Substitutions in a minibinder against methylthioribulose-1-phosphate dehydratase

The target was bacterial methylthioribulose-1-phosphate dehydratase, an enzyme of methionine salvage. The site spanned the start of a helix, neighbouring strands and their loops, forming a hydrophobic patch with charged edges. All structures and binding outcomes described here were computed, not measured.

Target sequence: MHHEDLRQELALAARSFYERGWMLGTAGNLSARMAEEAFWITASGRPKDLLDTEDFVSVNLQGEVLLAPGGRKPSAETSIHQVIYQHIPETRVIFHVHSIEANLCGHFARNGQLRLPPLEMLKGLGVPDAEPEIDLPVFANHQDVARIAKDMDTAFTQAIPPVPGALIHQHGVTAWGGDLLSARHHLELLEYCFRYLVQAKALAIGVQA

Starting minibinder, 66 residues: MTREEIDEIAGMSDEELKEVQRSMTDEEADIFTVLILLAAQRQGLDTSFVERVAPVGRELRRELAQ

Predicted structure:
């Protein structure tokens, strides 16, 4: 039986995402629920290919720091993770990354929604076969992260996203799941969709955005 | 976790805290610490003692690894 510290598991995921070019610099953040009312989140300003267990901070769902083994501050974007955990209680892992394709796709959004391509792989995002038109919500970026979180809180109060992800325009994509593997798969599938849309636009294939 | 359990932990010496954490990994001790803190907060109890729980356990594990 493999008994890895959850923080070591998150660090491995971050390294993988960094190697894909999604977490270059200190971009992005990862979190995982370590108790029903608390989660580990990456510390602010840490390189994502070099995370150690001391680069994680535990936070409750109200954003209060509970334990900081390395004495570091949590990600400046902690409030976005809080909103998702609060609205979707089955969520246990959240990944936020900055990919070129995701940010290009934000420009294809209409009325705060990005139409995902109707690919078979949408099943892996939990979309039933009978739902041919699925949108990913796209939120405005703000320097004040609390405003992004408030916009998301308002939107999720009205309707939970139909897929486990959201874009922040000119910023990045957030994906989530009930465990590390599902959250990773959700992110990978969304990134595939973004790459598809960008390439389809470049080739003038009938992409409806 | 009951108030009585929280009060018992709050009253422990460093050596008693080490004994409670003797079989824990670092992750288990950190989770234990967070659960105590959350329970104390929910019950409106003093939480100042919590800051010494995990460090004491790490000291024990360092000593045992020698």

The binder met the target mainly through helix 3. Its Val34, Leu37 and Leu38 covered the patch formed by target Met34, Leu66 and Leu67, flanked by its Glu27, Asp30 and Arg42. Each step was made on, and compared with, the best design so far, called the baseline.

1. T33V replaced a helix 3 threonine that only grazed target Leu67. The substitution was predicted to leave binding about as it was, and it was not kept. Valine made the same marginal contact, suggesting that the hydroxyl mattered little here.

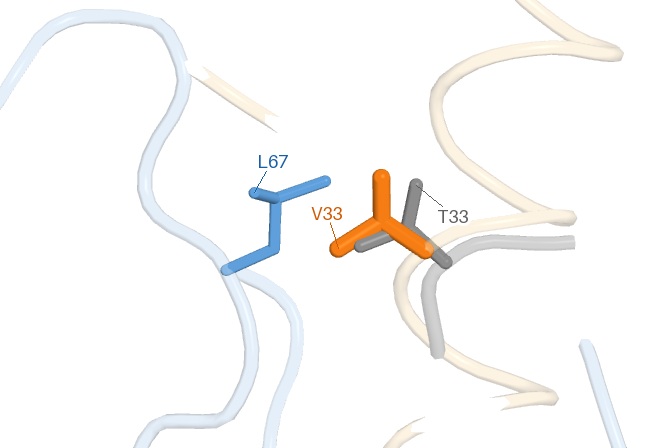
Binder T33V beside target Leu67, with the old side chain in gray, the new one in orange and the target in blue. Only one of the repeated predictions is pictured each time, with dashes for its possible hydrogen bonds; only those that persist from model to model count as bonds in the text.

2. L38Y put an aromatic ring in place of a helix 3 leucine that rested against target Leu66. The computed binding call was a large loss. The variant could not be placed reliably on the target, perhaps because tyrosine was too broad and rigid for the space.

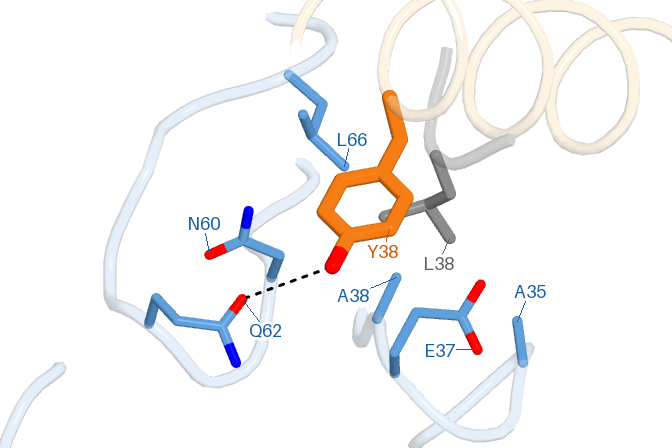
Binder L38Y near target Glu37, Ala38 and Leu66.

3. K18L+L38M changed a helix 2 lysine with no lasting target contact, along with the leucine on target Leu66. The pair seemed inconsequential for predicted binding, so the baseline stood. Binder Met38 retained target Leu66 and also reached Glu37 and Ala38. A flexible hydrophobic chain apparently fitted where tyrosine had not, although the wider contact brought no net benefit in this pairing.

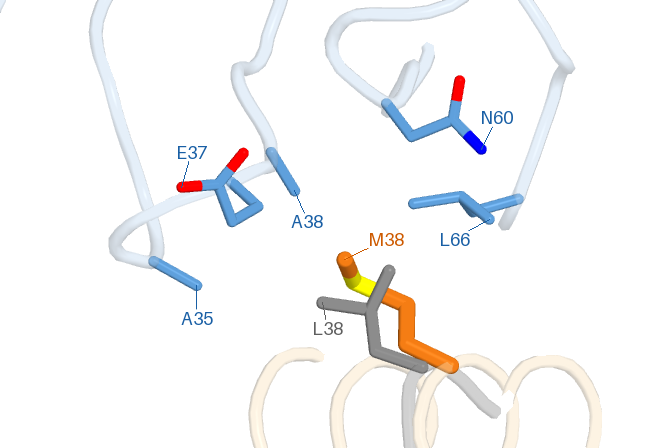
Binder L38M among target Glu37, Ala38 and Leu66.

4. R42L removed the helix 3 arginine that formed a salt bridge with target Glu37. This was expected to render the binder far less potent at binding than the baseline. No dependable binding mode emerged. Leucine could not pair with the acid, and a greasy group may also have been ill suited to this polar edge.

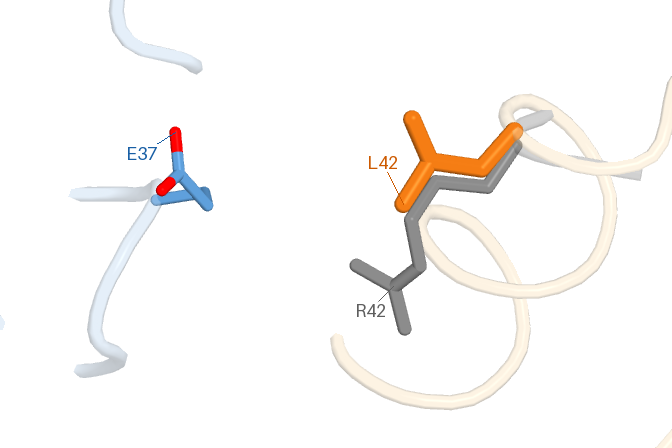
Binder R42L opposite target Glu37.

5. D30N+V34Y altered two helix 3 residues. Binder Asp30 had formed a salt bridge with target Arg7 and leaned on Trp40 and Leu67, while binder Val34 sat against target Met34, Leu66 and Leu67. Together the substitutions greatly weakened predicted binding and left the binder's placement uncertain. Loss of the charge, crowding by the ring, or both could have been responsible.

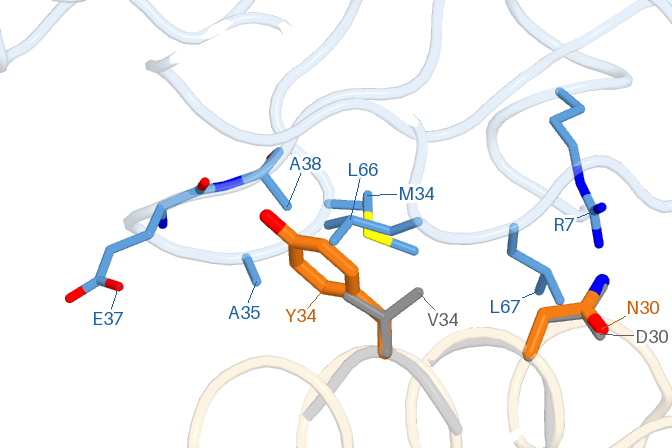
Binder D30N+V34Y laid onto the earlier design's pose, near target Arg7, Met34, Leu66 and Leu67.

6. D26N+I31P changed two helix 3 residues that brushed target Arg7 and Met34, respectively. The predicted result was a large loss, with no well-defined complex. Proline was the likelier cause, since it lacks the backbone NH needed for helical hydrogen bonding, but removing an acid near target Arg7 may have contributed.

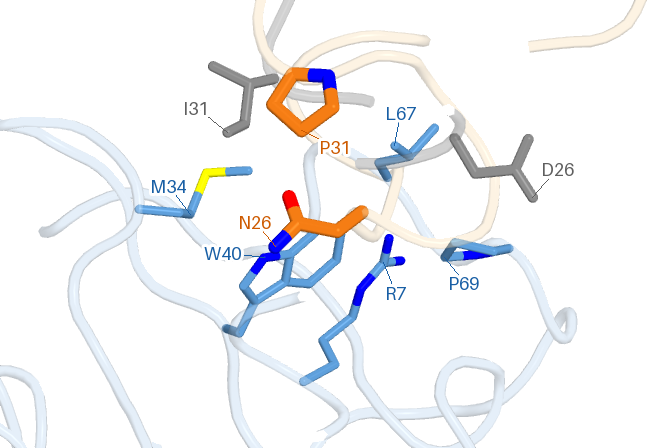
Binder D26N+I31P laid onto the earlier design's pose, near target Arg7, Met34 and Trp40.

7. E27R+V34L reversed one charge and enlarged the valine on the hydrophobic patch. Binder Glu27 had lain against the like-charged target Asp5 while hydrogen bonding to the backbone of target Leu6. The pair appeared strongly unfavorable to modelled binding, and no reliable arrangement was found. Arginine might have complemented Asp5, but its side chain could not accept a hydrogen bond as glutamate did. The extra bulk of leucine was an equally plausible cause.

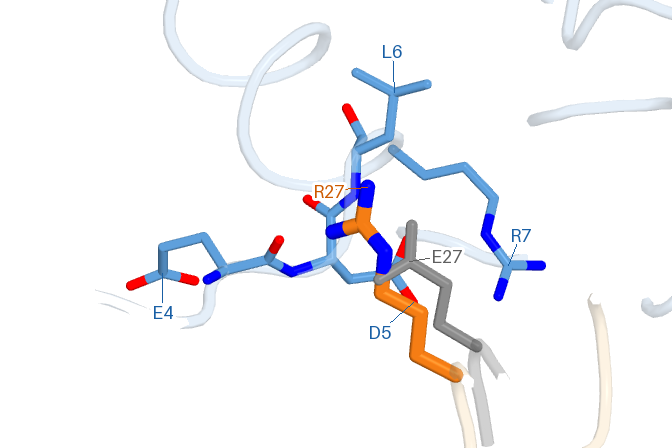
Binder E27R laid onto the earlier design's pose, near target Glu4, Asp5, Leu6 and Arg7.

8. L38M+P55N again replaced the leucine on target Leu66, this time with a helix 4 proline that had no consistent target contact. The pair was predicted to make the binder more potent at binding, and it became the baseline. Binder Met38 touched target Glu37, Ala38 and Leu66, while binder Asn55 found no regular partner. Broader packing or a more regular helix 4 could have helped, but neither substitution was tested alone, and K18L+L38M had been neutral. The salt bridge from binder Arg42 to target Glu37 disappeared, so its loss alone probably did not explain step 4.

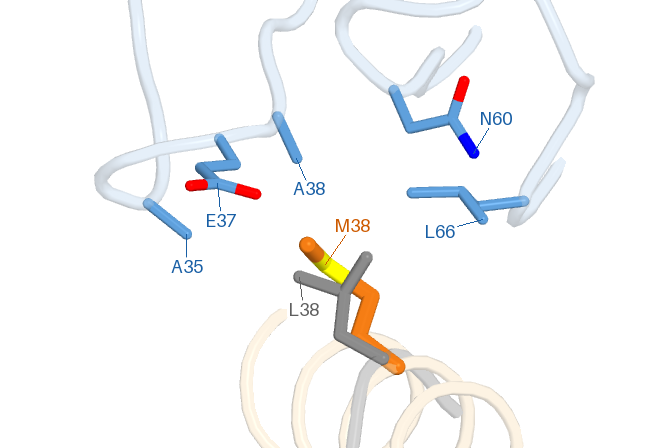
Binder L38M near target Ala35, Glu37, Ala38, Asn60 and Leu66.

9. E27I put a branched hydrocarbon where glutamate had sat beside target Asp5 and bonded to the Leu6 backbone. It sharply weakened predicted binding, and the complex could not be modelled with confidence. The hydrogen bond was probably worth more than any relief from repulsion between the acids.

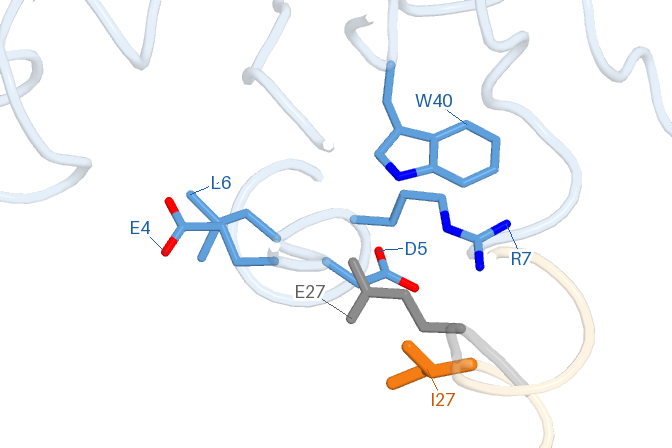
Binder E27I near target Asp5, Leu6, Arg7 and Trp40.

10. V34L, now alone, added a carbon to the side chain nestled against target Met34, Leu66 and Leu67. The computed call was a large loss, with no settled position for the binder. Since both residues are hydrophobic, size and shape were the likely problem. This substitution might also have been enough to account for step 7.

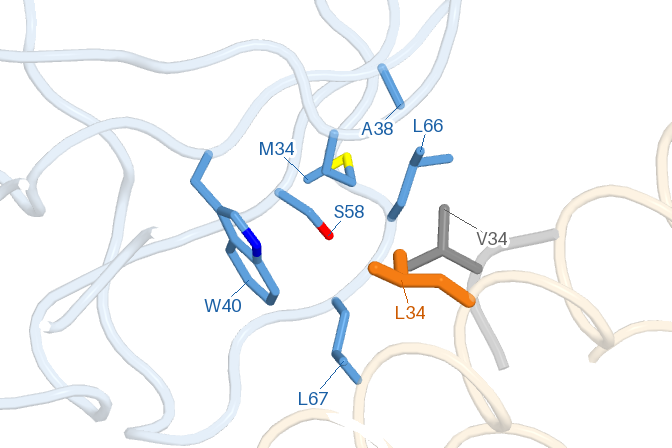
Binder V34L among target Met34, Trp40, Leu66 and Leu67.

11. Q41R replaced a helix 3 glutamine that only skimmed target Glu64 and Leu66. It appeared favorable to predicted binding and was carried into the baseline. Binder Arg41 formed a salt bridge with target Glu64 and a hydrogen bond to the Val65 backbone, so its length and positive charge probably suited this acidic loop. Further along the helix, binder Glu27 gained contact with target Leu6 and a hydrogen bond to Trp40, and binder Thr33 settled against target Leu67.

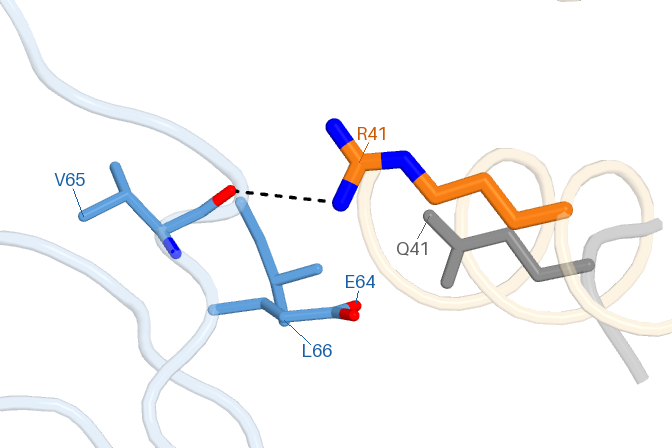
Binder Q41R beside target Glu64, Val65 and Leu66.

12. E15D+E27Y shortened a helix 2 acid with no persistent target contact and replaced binder Glu27, which now touched target Asp5, Leu6 and Trp40 and hydrogen bonded to the latter two. The pair was expected to make binding weaker than the baseline's. Binder Tyr27 spread across target Glu4 through Arg7 and kept a hydrogen bond to Trp40, but lost the one to the Leu6 backbone, a plausible cost. Binder Ile31 gained contact with target Trp40, while binder Thr33 and Val34 drew away from target Leu67 and Met34, respectively.

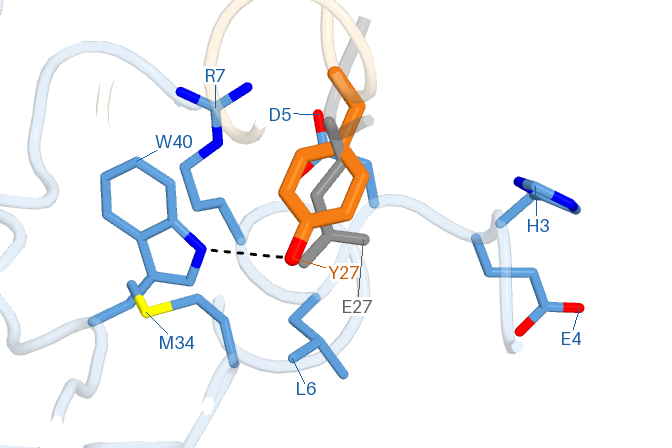
Binder E27Y near target Glu4, Asp5, Leu6, Arg7 and Trp40.

13. E27Y alone replaced the same glutamate bonded to target Leu6 and Trp40. It greatly weakened modelled binding. Tyrosine again bonded to Trp40 but not to the Leu6 backbone. The shifts at binder Ile31, Thr33 and Val34 recurred, and binder Asp30 also left target Trp40, suggesting that the ring disturbed how the helix sat. The contacts did not make clear why a distant E15D would have softened the loss.

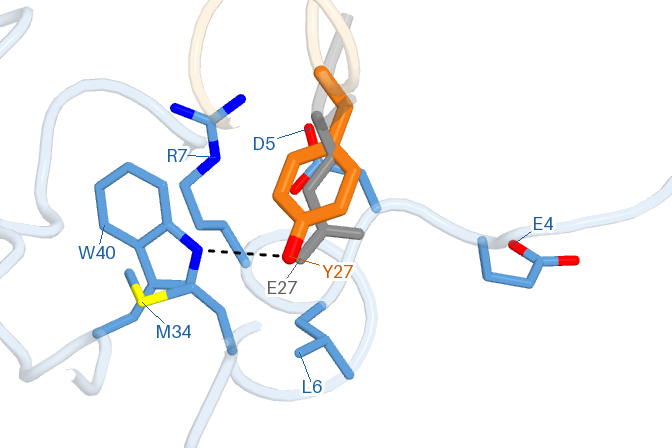
Binder E27Y near target Asp5, Leu6, Arg7, Met34 and Trp40.

14. D30A trimmed away the carboxylate of the residue that paired with target Arg7 and lay against Trp40. The predicted call was a large loss. Alanine still touched Trp40, but the salt bridge was gone, as was the hydrogen bond from binder Glu27 to target Trp40. Packing alone seemed unable to stand in for the charge pair.

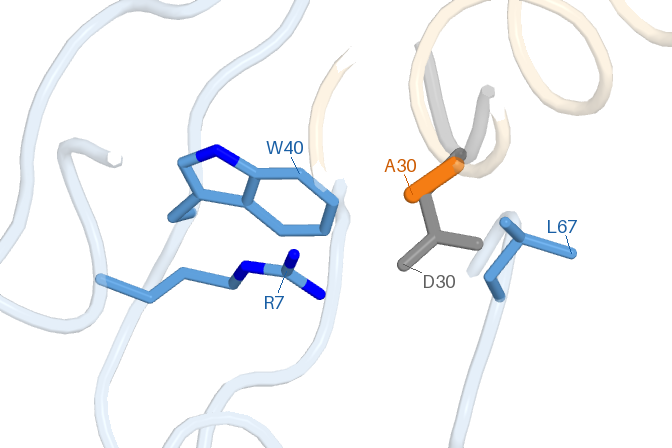
Binder D30A beside target Arg7, Trp40 and Leu67.

15. D30Y placed a large neutral ring at the same position, next to target Arg7 and Trp40. It seemed highly unfavorable to computed binding and gave no trustworthy complex. Tyrosine can stack with arginine or tryptophan, but here it removed the negative charge, as alanine and asparagine had, and may have added crowding.

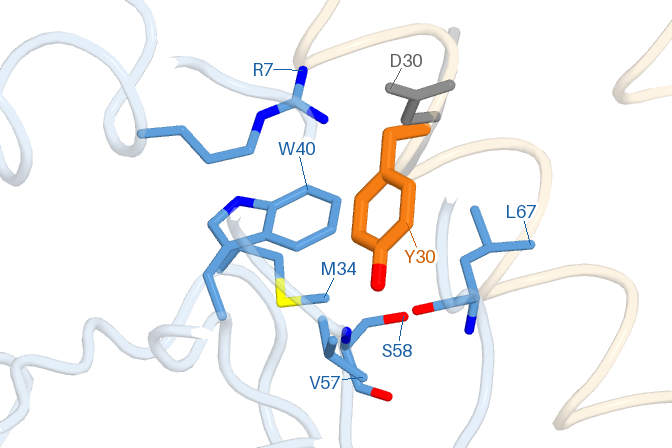
Binder D30Y laid onto the earlier design's pose, near target Arg7, Trp40 and Leu67.

16. E27Y+T33I replaced the glutamate bonded to target Leu6 and Trp40 and the threonine resting on target Leu67. The pair was predicted to leave the binder far less potent at binding. Binder Tyr27 kept the Trp40 bond but lost Leu6 altogether, and binder Ile33 scarcely reached Leu67 despite its size. Binder Asp30, Ile31 and Val34 shifted as in step 13, and binder Arg41 lost its bond to the target Val65 backbone. Since E27Y alone had been very costly, the role of T33I remained unclear.

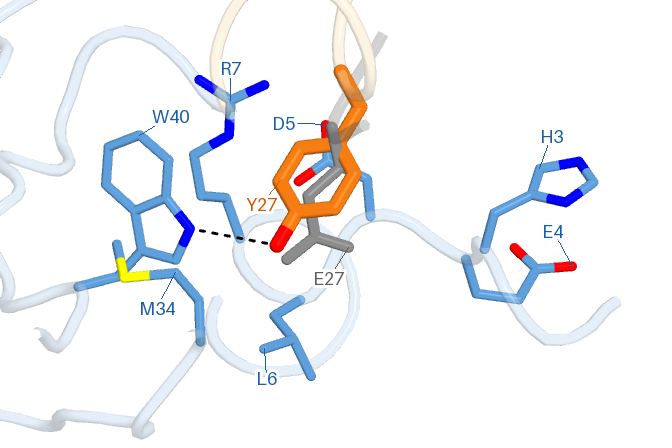
Binder E27Y near target Glu4, Asp5, Leu6, Arg7 and Trp40.

17. D30Y+I31D removed the acid paired with target Arg7 and put one at the next position, where isoleucine had lain against target Met34. The substitutions severely weakened predicted binding, leaving no clear binding mode. The relocated acid evidently did not compensate for D30Y, and a charge facing methionine may have carried its own penalty.

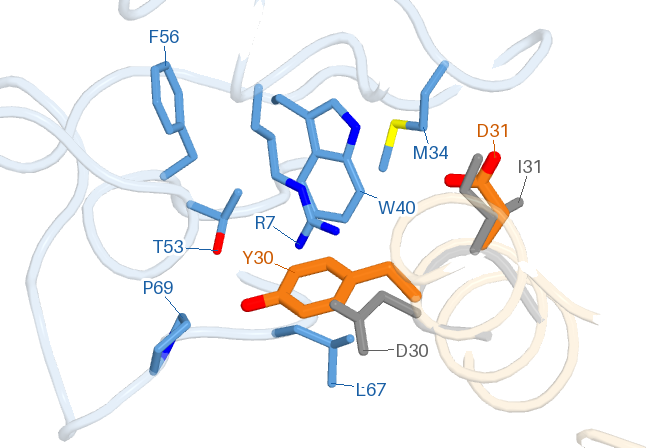
Binder D30Y+I31D laid onto the earlier design's pose, near target Arg7, Met34 and Trp40.

18. E27Y+M38K changed the glutamate at target Leu6 and Trp40 and the methionine spanning target Glu37, Ala38 and Leu66. The computed call was a large loss, and the binder's position was unresolved. Lysine could in principle have paired with Glu37, but its charge may have been poorly tolerated beside Leu66. Its effect could not be separated from that of E27Y.

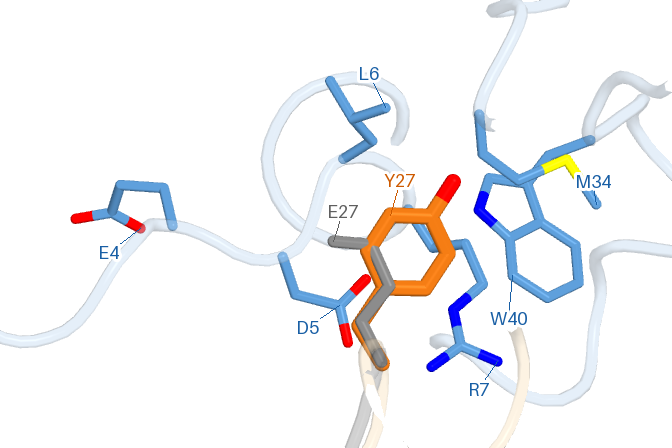
Binder E27Y laid onto the earlier design's pose, near target Asp5, Leu6, Arg7 and Trp40.

The best design overall was the baseline from step 11, L38M+Q41R+P55N. It was predicted to bind far better than the starting design, and its interface was modelled with confidence.

Final sequence: MTREEIDEIAGMSDEELKEVQRSMTDEEADIFTVLILMAARRQGLDTSFVERVANVGRELRRELAQ

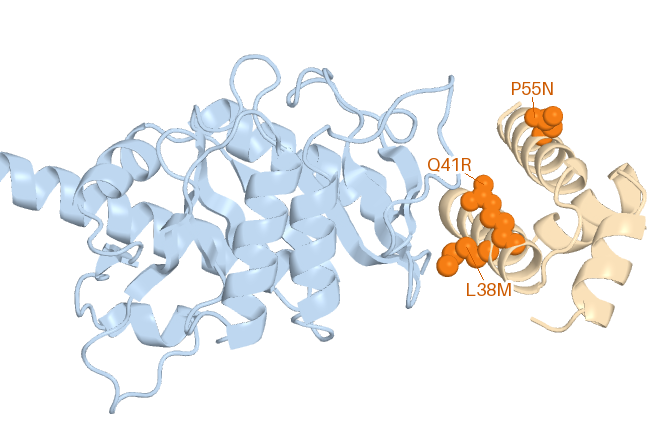
The whole final complex, with the target in pale blue, the binder in pale orange and the side chains that differ from the start as orange spheres.

Against this target, the predictions favored a helix with a closely fitted hydrophobic middle and polar anchors on either side. At one end they favored binder Glu27, hydrogen bonded to target Trp40 and the Leu6 backbone despite nearby Asp5, and binder Asp30, paired with target Arg7. At the other they favored binder Arg41, reaching target Glu64 and the Val65 backbone. Between these, binder Ile31, Thr33, a compact Val34, Leu37 and a flexible Met38 covered target Met34, Leu66 and Leu67, with valine tolerated at position 33 and leucine workable at 38.

The predictions argued against replacing either anchoring acid, enlarging binder Val34, or putting tyrosine at position 38 or leucine at 42. Proline or aspartate at 31 and lysine at 38 also looked risky, although each was seen only alongside another substitution.